The target was a DUF5675 domain-containing protein from Flavobacteriaceae: MRLGLYRGHFPQGTIGALYLFDEFLSFTIELPWRGNQRNISAIPDGIYALKLRYSKKFEWHLLVEGVSNRDLILFHPANDALKELEGCIAPVSSLVEVAKGYSSRKALEKILERLRPYFLEKKNVIIEFKSSHFEEIILKQKKTENNDS

The starting design was a 77-residue minibinder: EEEERFEELLAAAEEDPSGLAELFEFVADNSDDADAYVKAWKLYLKSLSSPGFDPNDPELQAAFAKFLKKFVRRLDQ

A model of the two together, with the target as the first chain:
């Protein structure tokens, strides 16, 4: 069973759209891409296992396993990536700004409910992260406009 | 034509953000042009600050989610 997370990296943060096959589940927010540096960067593109996890702080949530050179990368509630995240991913129900959203706990609850049958049946749940580097495309667009006449 | 239709939808959404859903759907379904994606994305970001813009509109959310997915897949090619 496979989720897809389609992200855009910007200087102020990372925005994603999370899908279960062709079904949109939620947006996500993360820190900006900063070369996979611990505590300050979004995680790299890749295919990772998702495990159901519990902690007192977040209650039920998700662990992203197998991220190179990172530990304890979670999907957990947060509405402001720059203030509340240290490299984790927060689902959000709607976007306010780059790396800010609303109703993160509701978004997480929706994701957990949709994944619950797969975890109960002990099926493997995987997620693929794929990203665009919007800064590079914006710079390319600016060069194209200047060169076209 | 597709470029003319894109410019019409872009201009309409610039004047009234309720047109963003149609713009995103059009770009996601029809455009091979990364510049069209970037222009639509920039307008979405600007619209987040606009009075009366409803980021929770289900049609807009579905269109924008599809737009992000298609944009990433085009870059993979």
């Amino acid at each position: 069973m496979r989720l897809g997370l389609y992200r855009g990296h910007f200087p102020q943060g990372t925005i994603g759209a999370l899908y279960l096959f062709d079904e949109f589940l939620s947006f996500t927010i993360e820190l900006p891409w900063r070369g996979n540096q611990r505590n300050i960067s979004a995680i790299p593109d890749g295919i990772y296992a998702l495990k159901l996890r519990y902690s007192k702080k977040f209650e039920w949530h998700l662990l992203v396993e197998g991220v190179s050179n990172r530990d304890l990368i979670l999907f957990h509630p947060a509405n402001d990536a720059l203030k509340e995240l240290e490299g984790c991913i927060a689902p959000v129900s709607s976007l306010v700004e780059v790396a800010k959203g609303y109703s993160s706990r509701k978004a997480l609850e929706k994701i957990l409910e949709r994944l619950r049958p797969y975890f109960l049946e002990k099926k493997n749940v995987i997620i693929e992260f794929k990203s665009s580097h919007f800064e590079e495309i914006i710079l390319k667009q600016k060069k194209t406009e200047n060169n076209d006449s | 034509e597709e470029e003319e239709r894109f410019e019409e939808l872009l201009a309409a959404a610039e004047e009234d953000p309720s047109g963003l859903a149609e713009l995103f759907e059009f770009v996601a379904d029809n455009s091979d042009d990364a510049d069209a994606y970037v222009k639509a994305w920039k307008l979405y970001l600007k619209s987040l600050s606009s009075p009366g813009f409803d980021p929770n509109d289900p049609e807009l959310q579905a269109a924008f989610a599809k737009f992000l997915k298609k944009f990433v897949r085009r870059l993979d090619q």

Binder helix 4 lay across the target's strands, meeting aromatic Tyr6, Tyr19, Phe24 and Phe27 and the segment from Lys130 to Ser132. Binder helix 3 covered a largely hydrophobic patch that included target Phe10, Ile15, Phe134 and Ile138. Binding was never measured; all structures and outcomes below were computed.

## Round 1

Swapping binder leucine 45 and phenylalanine 64 to alanine left predicted affinity about unchanged, and the starting design was retained. Leu45 had touched target Val98, and Phe64 target Phe27 and Leu95. The variant could not be placed reliably, so its tolerance of smaller side chains went unexplained.

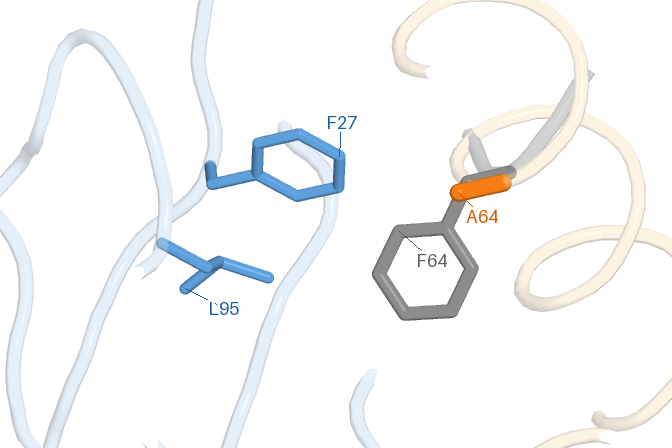
Phenylalanine 64 (gray) to alanine (orange), with target Phe27 and Leu95 (blue). The close-ups each come from a single predicted structure, whose polar contacts are dashed; the text follows the consensus of the predictions, so the two can differ.

## Round 2

Proline 55 to serine with aspartate 76 to glutamate likely made the binder neither tighter nor looser, and was not kept. Pro55 had grazed target Leu95, while Asp76 formed a salt bridge with target Lys130. Glutamate preserves the charge, but an uncertain pose left the bridge's fate unknown.

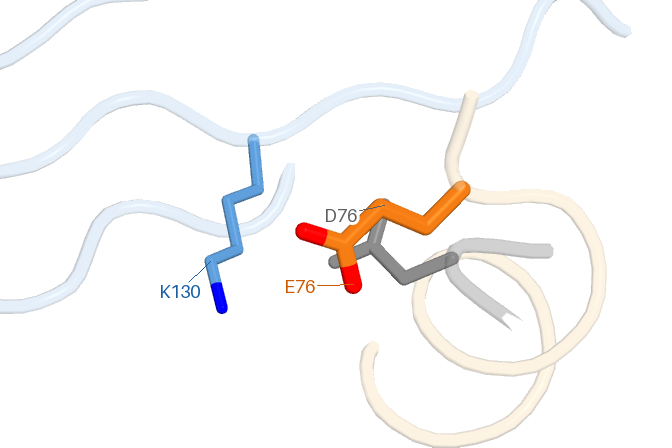
Aspartate 76 to glutamate, beside target Lys130.

## Round 3

The predicted affinity conferred by leucine 68 to isoleucine and valine 72 to arginine trailed that of the starting design. Leu68 had rested on target Ala17, and Val72 on target Tyr6, Lys130 and Ser131. Arginine may have been unwelcome near that lysine, though no dependable pose emerged.

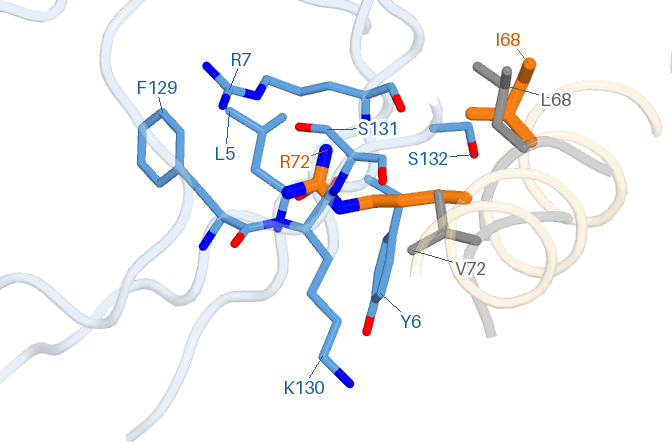
Leucine 68 to isoleucine and valine 72 to arginine, overlaid on the earlier pose near target Tyr6 and Lys130.

## Round 4

Introducing alanine 65 to valine and lysine 69 to glutamine decreased predicted affinity. Both original residues had contacted target Tyr19, and Lys69 had paired with target Asp22. The new placement was uncertain, but lost charge or crowding by branched valine could explain the decline.

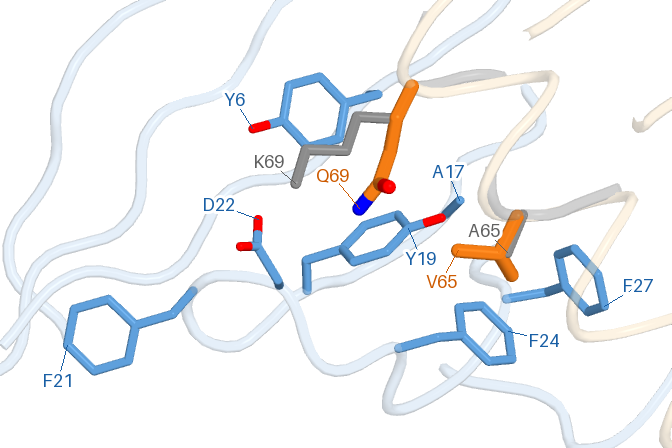
Alanine 65 to valine and lysine 69 to glutamine, overlaid on the earlier pose near target Tyr19 and Asp22.

## Round 5

Phenylalanine 71 to asparagine with leucine 75 to histidine was predicted to bind about as tightly as the start, and was set aside. Asn71 kept contact with target Phe134, lost target Ile137 and hydrogen-bonded to target Ser132, which His75 only brushed. The new bond may have offset lost packing and the loss of the salt bridge to target Lys130.

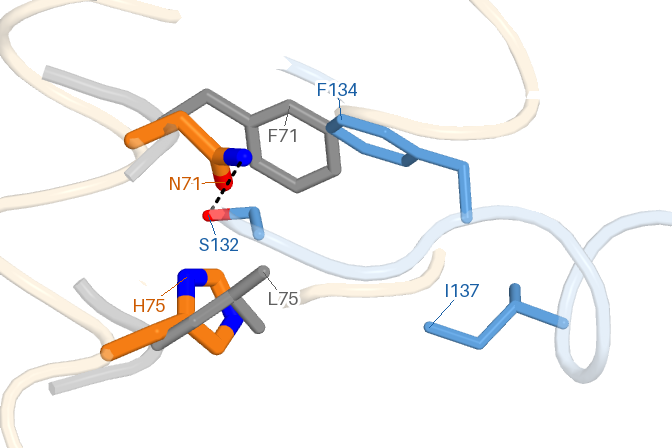
Phenylalanine 71 to asparagine and leucine 75 to histidine, with target Ser132, Phe134 and Ile137.

## Round 6

The modelled affinity with lysine 39 to tyrosine and lysine 42 to serine fell below that of the start. Lys39 had made no lasting contact, whereas Lys42 had leaned on target Ile138. Serine may have been too short to replace it, but the complex was not confidently modelled.

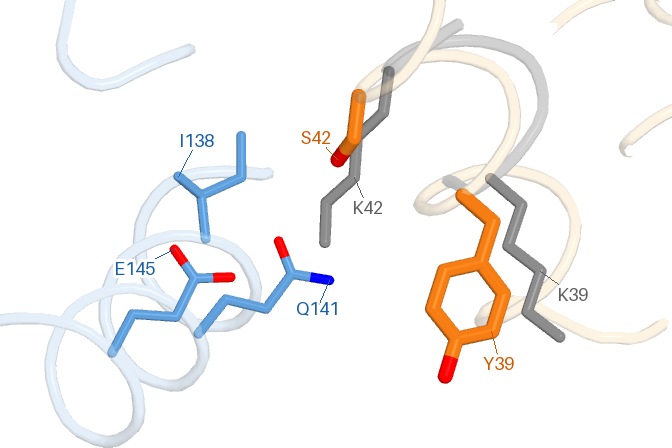
Lysine 39 to tyrosine and lysine 42 to serine, with target Ile138 and Gln141.

## Round 7

Introducing lysine 66 to valine and lysine 69 to arginine left predicted affinity essentially unchanged, so neither was kept. Position 66 still bonded to target Tyr19 through its backbone, which needs no lysine side chain. Arg69 preserved the salt bridge to target Asp22 and added a hydrogen bond to the backbone of target Phe21, without evident net benefit.

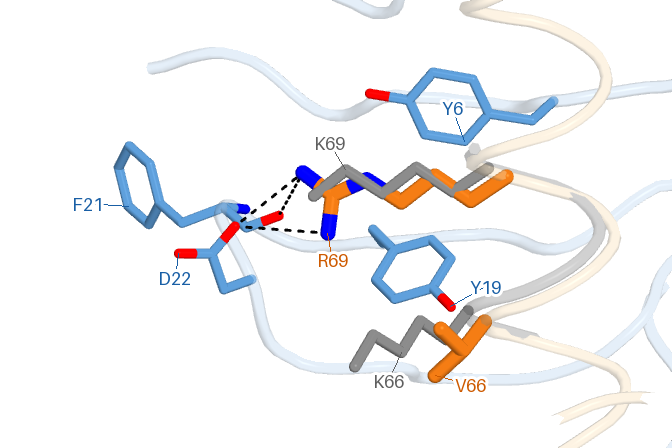
Lysine 66 to valine and lysine 69 to arginine, with target Tyr19, Phe21 and Asp22.

## Round 8

Leucine 68 to aspartate with lysine 69 to serine was predicted to make a looser binder. No reliable pose resulted. Plausibly, aspartate put a charge where leucine had covered target Ala17, while serine could not replace the salt bridge to target Asp22.

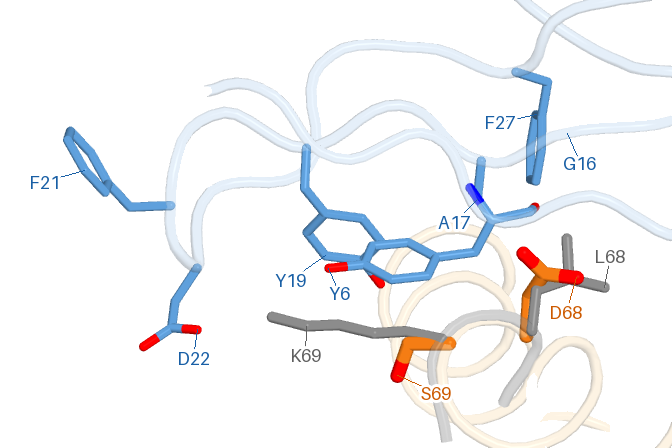
Leucine 68 to aspartate and lysine 69 to serine, overlaid on the earlier pose near target Ala17 and Asp22.

## Round 9

The computed affinity conferred by valine 38 to isoleucine and alanine 65 to methionine trailed that of the start. Val38 had met target Ile137 and Gln141, and Ala65 target Tyr19 and Phe24. Although the pose was unresolved, this second setback with a larger residue at 65 suggested limited room there.

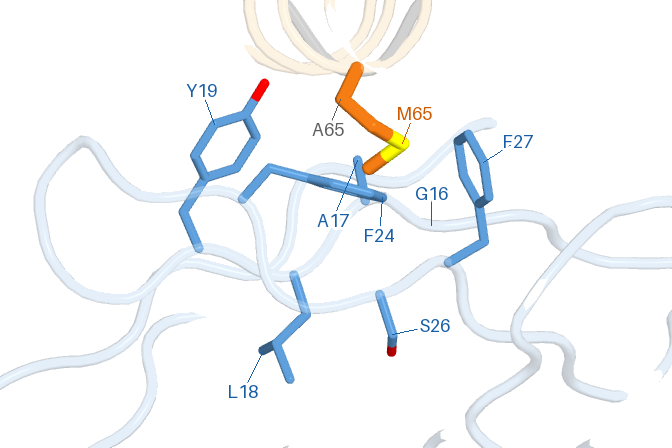
Alanine 65 to methionine, overlaid on the earlier pose near target Tyr19, Phe24 and Phe27.

## Round 10

Introducing lysine 42 to glutamate and glutamine 61 to asparagine greatly increased predicted affinity, and this became the best design so far. Glu42 only skimmed target Ile138, where lysine had packed. Asn61 stayed against target Phe27 but lost the hydrogen bond to the backbone of target Ser93. These thinner contacts did not explain the gain.

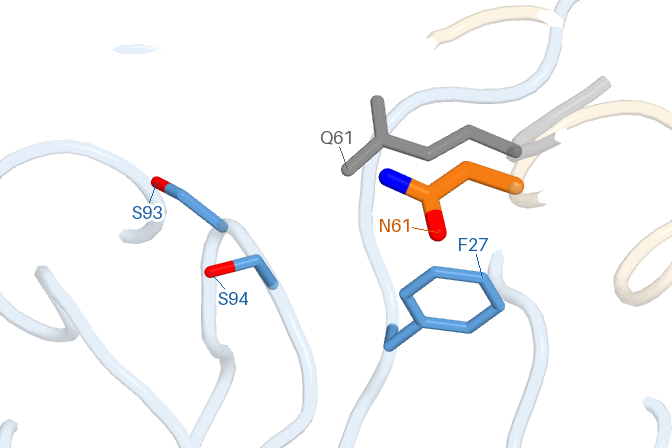
Glutamine 61 to asparagine, with target Phe27, Ser93 and Ser94.

## Round 11

Lysine 39 to arginine with tryptophan 41 to phenylalanine made the binder neither tighter nor looser in the prediction, and was dropped. Arg39 found no steady partner. Phe41 reached target Phe10, Ile15 and Val98 just as tryptophan had, suggesting that the larger ring was dispensable.

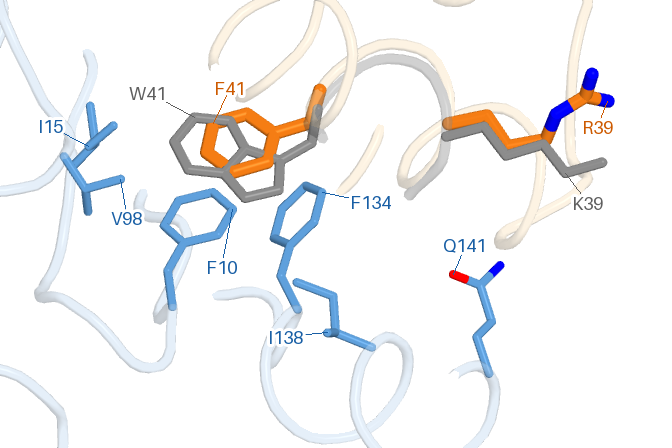
Lysine 39 to arginine and tryptophan 41 to phenylalanine, with target Phe10, Ile15 and Val98.

## Round 12

The predicted affinity conferred by tryptophan 41 to methionine and alanine 62 to glutamine far exceeded that of the best design so far, and both were carried forward. Met41 kept target Phe10 and exchanged target Ile15 and Val98 for Phe134, while Gln62 lightly touched target Phe24. Binder Glu42 and Leu45 also gained contact with target Phe134 and Phe10, respectively. Flexible methionine may have let helix 3 settle against these rings, though neither swap was tested alone.

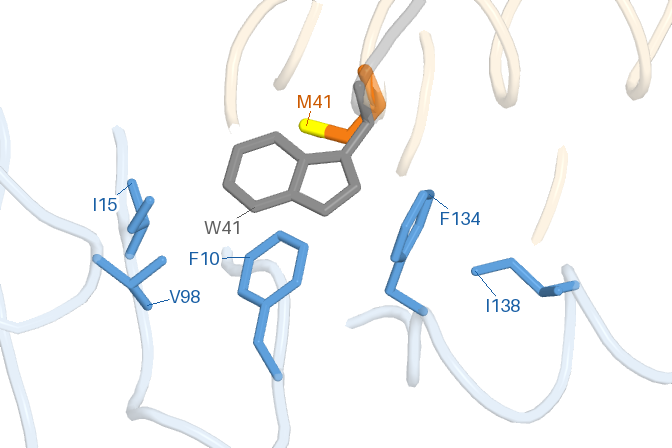
Tryptophan 41 to methionine, with target Phe10, Ile15, Val98 and Phe134.

## Round 13

Introducing glutamate 42 to isoleucine and asparagine 61 to tyrosine sharply decreased predicted affinity. Glu42 had lain against target Phe134 and Asn61 against target Phe27. The variant had no trustworthy pose, but the result echoed round 10 in suggesting that one or both positions were sensitive.

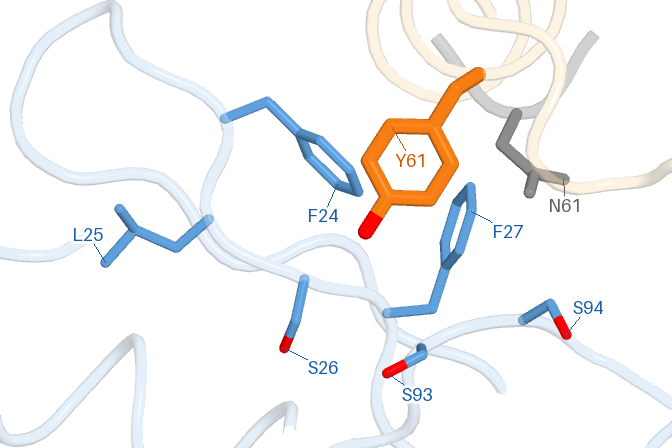
Asparagine 61 to tyrosine, with target Phe24, Phe27 and Ser93.

## Round 14

Leucine 48 to alanine with valine 72 to tyrosine was predicted to make a much looser binder. Ala48 retained target Val96 but lost Glu97, and Tyr72 retained target Tyr6, Lys130 and Ser131 but lost Arg7. Contacts shifted elsewhere too, so the bulky ring or the shortened side chain may have disturbed the binder's seating.

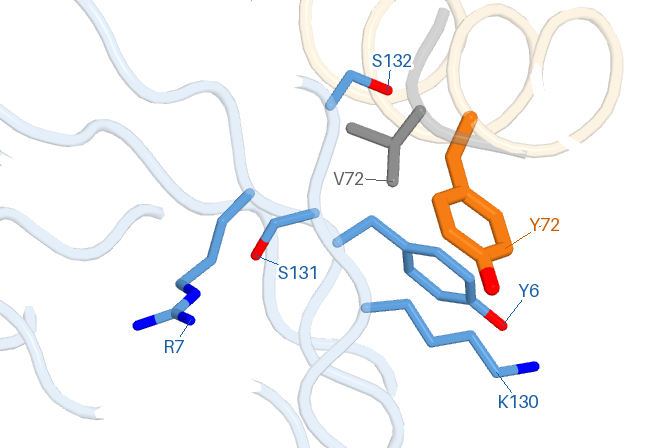
Valine 72 to tyrosine, with target Tyr6, Arg7 and Lys130.

## Round 15

The modelled affinity with lysine 66 to proline and leucine 75 to glycine trailed that of the best design so far. Pro66 lost the backbone hydrogen bond to target Tyr19, while position 75 remained at the margin of target Ser132. Both new residues tend to destabilize helices and may have weakened binder helix 4.

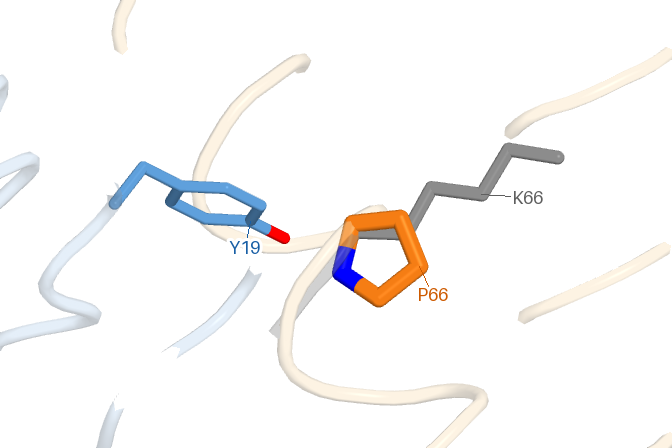
Lysine 66 to proline, beside target Tyr19.

## Round 16

Introducing asparagine 56 to histidine and aspartate 76 to asparagine increased predicted affinity, and both loop swaps were kept. His56 preserved the hydrogen bond to target Ser94 and added packing against target Tyr102. Asp76 had by now only grazed target Ser131 and Ser132, whereas Asn76 hydrogen-bonded to the backbone of the first and, through its own backbone, to the second. Unlike aspartate, asparagine has a side-chain hydrogen bond donor, which may have helped.

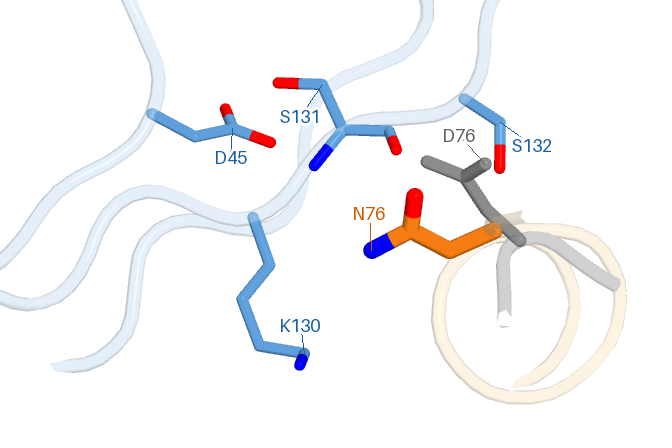
Aspartate 76 to asparagine, with target Asp45, Lys130, Ser131 and Ser132.

## Round 17

Alanine 34 to leucine with lysine 39 to arginine was expected to bind neither more tightly nor more loosely, and was not adopted. Leu34, like alanine, scarcely reached target Gln141, and position 39 stayed disengaged. Both probably lay too far toward the edge to matter.

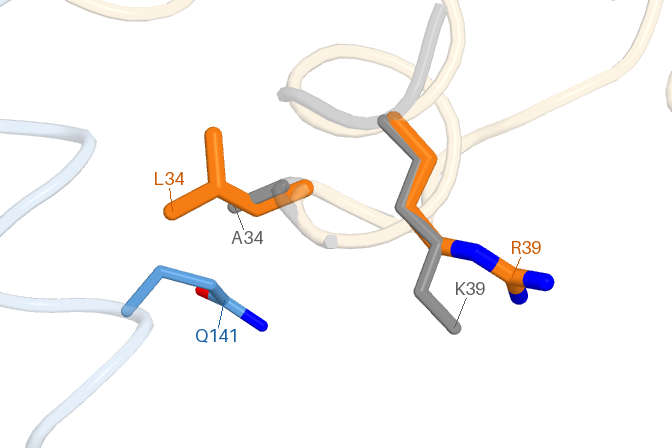
Alanine 34 to leucine and lysine 39 to arginine, with target Gln141.

## Round 18

The predicted affinity conferred by lysine 39 to arginine and leucine 68 to valine fell short of that of the best design so far. Leu68 had reached target Ile15 and Gly16, whereas Val68 met target Ala17 instead. Arg39 again lacked a partner and had appeared in two neutral rounds, making the shorter, branched valine the likelier cause.

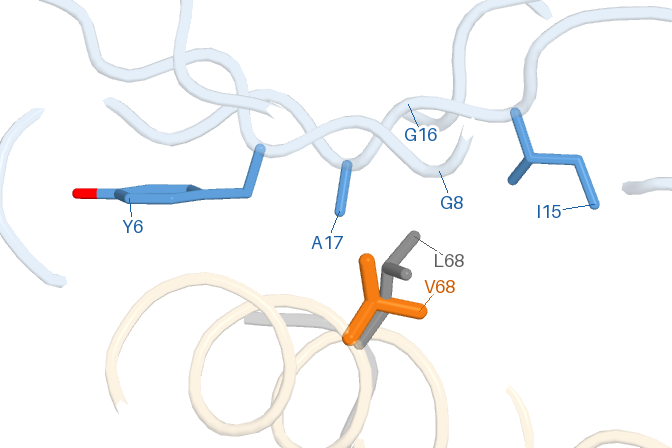
Leucine 68 to valine, with target Ile15, Gly16 and Ala17.

## Round 19

Introducing glutamate 42 to aspartate and lysine 69 to glutamate decreased predicted affinity. The shorter Asp42 lost contact with target Phe134 and Ile138. Glu69 still lay against target Tyr6 and Tyr19, but its reversed charge removed the salt bridge to target Asp22. Either loss could have contributed.

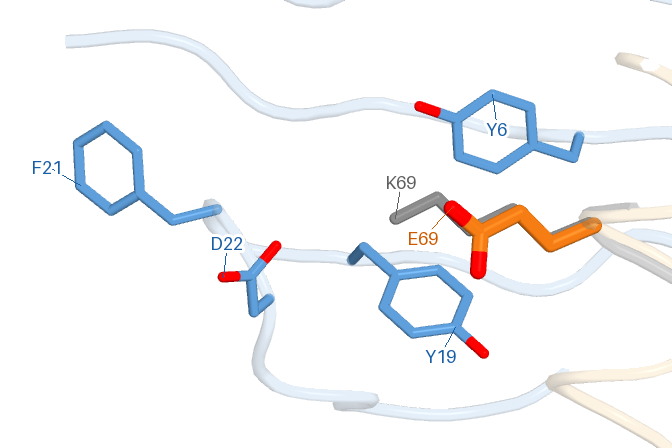
Lysine 69 to glutamate, with target Tyr6, Tyr19 and Asp22.

## Final design and target preferences

The best design overall came from round 16 and was predicted to bind far more tightly than the start. It carried the new residues Met41, Glu42, His56, Asn61, Gln62 and Asn76: EEEERFEELLAAAEEDPSGLAELFEFVADNSDDADAYVKAMELYLKSLSSPGFDPHDPELNQAFAKFLKKFVRRLNQ

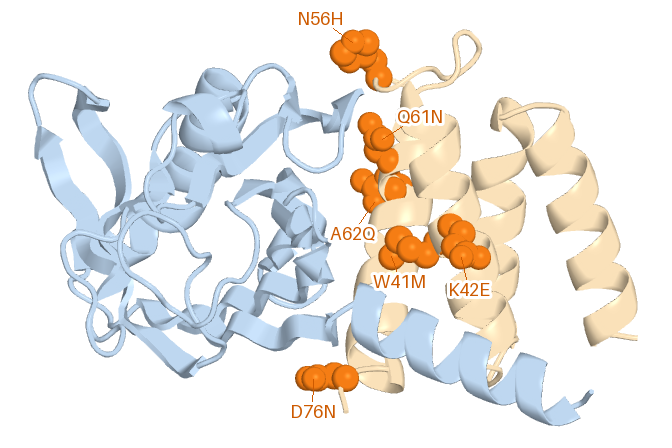
The final complex, with the target pale blue, the binder pale orange and side chains that differ from the start as orange spheres.

Along binder helix 4, the predictions favored a small Ala65 against the target's aromatic residues, Leu68 over target Ile15 and Gly16, lysine or arginine at 69 beside target Asp22, and a compact Val72 near target Tyr6 and Lys130. They also favored Asn61 against target Phe27 and, on helix 3, flexible Met41 and Glu42 against target Phe134. In the loops, they preferred hydrogen-bonding His56 by target Ser94 and Tyr102, and neutral Asn76 by target Ser131 and Ser132.

Because swaps came in pairs, these individual preferences remained inferences. The predictions argued against added bulk at binder positions 65 and 72, isoleucine, valine or aspartate at 68, loss of positive charge at 69, and proline or glycine within helix 4.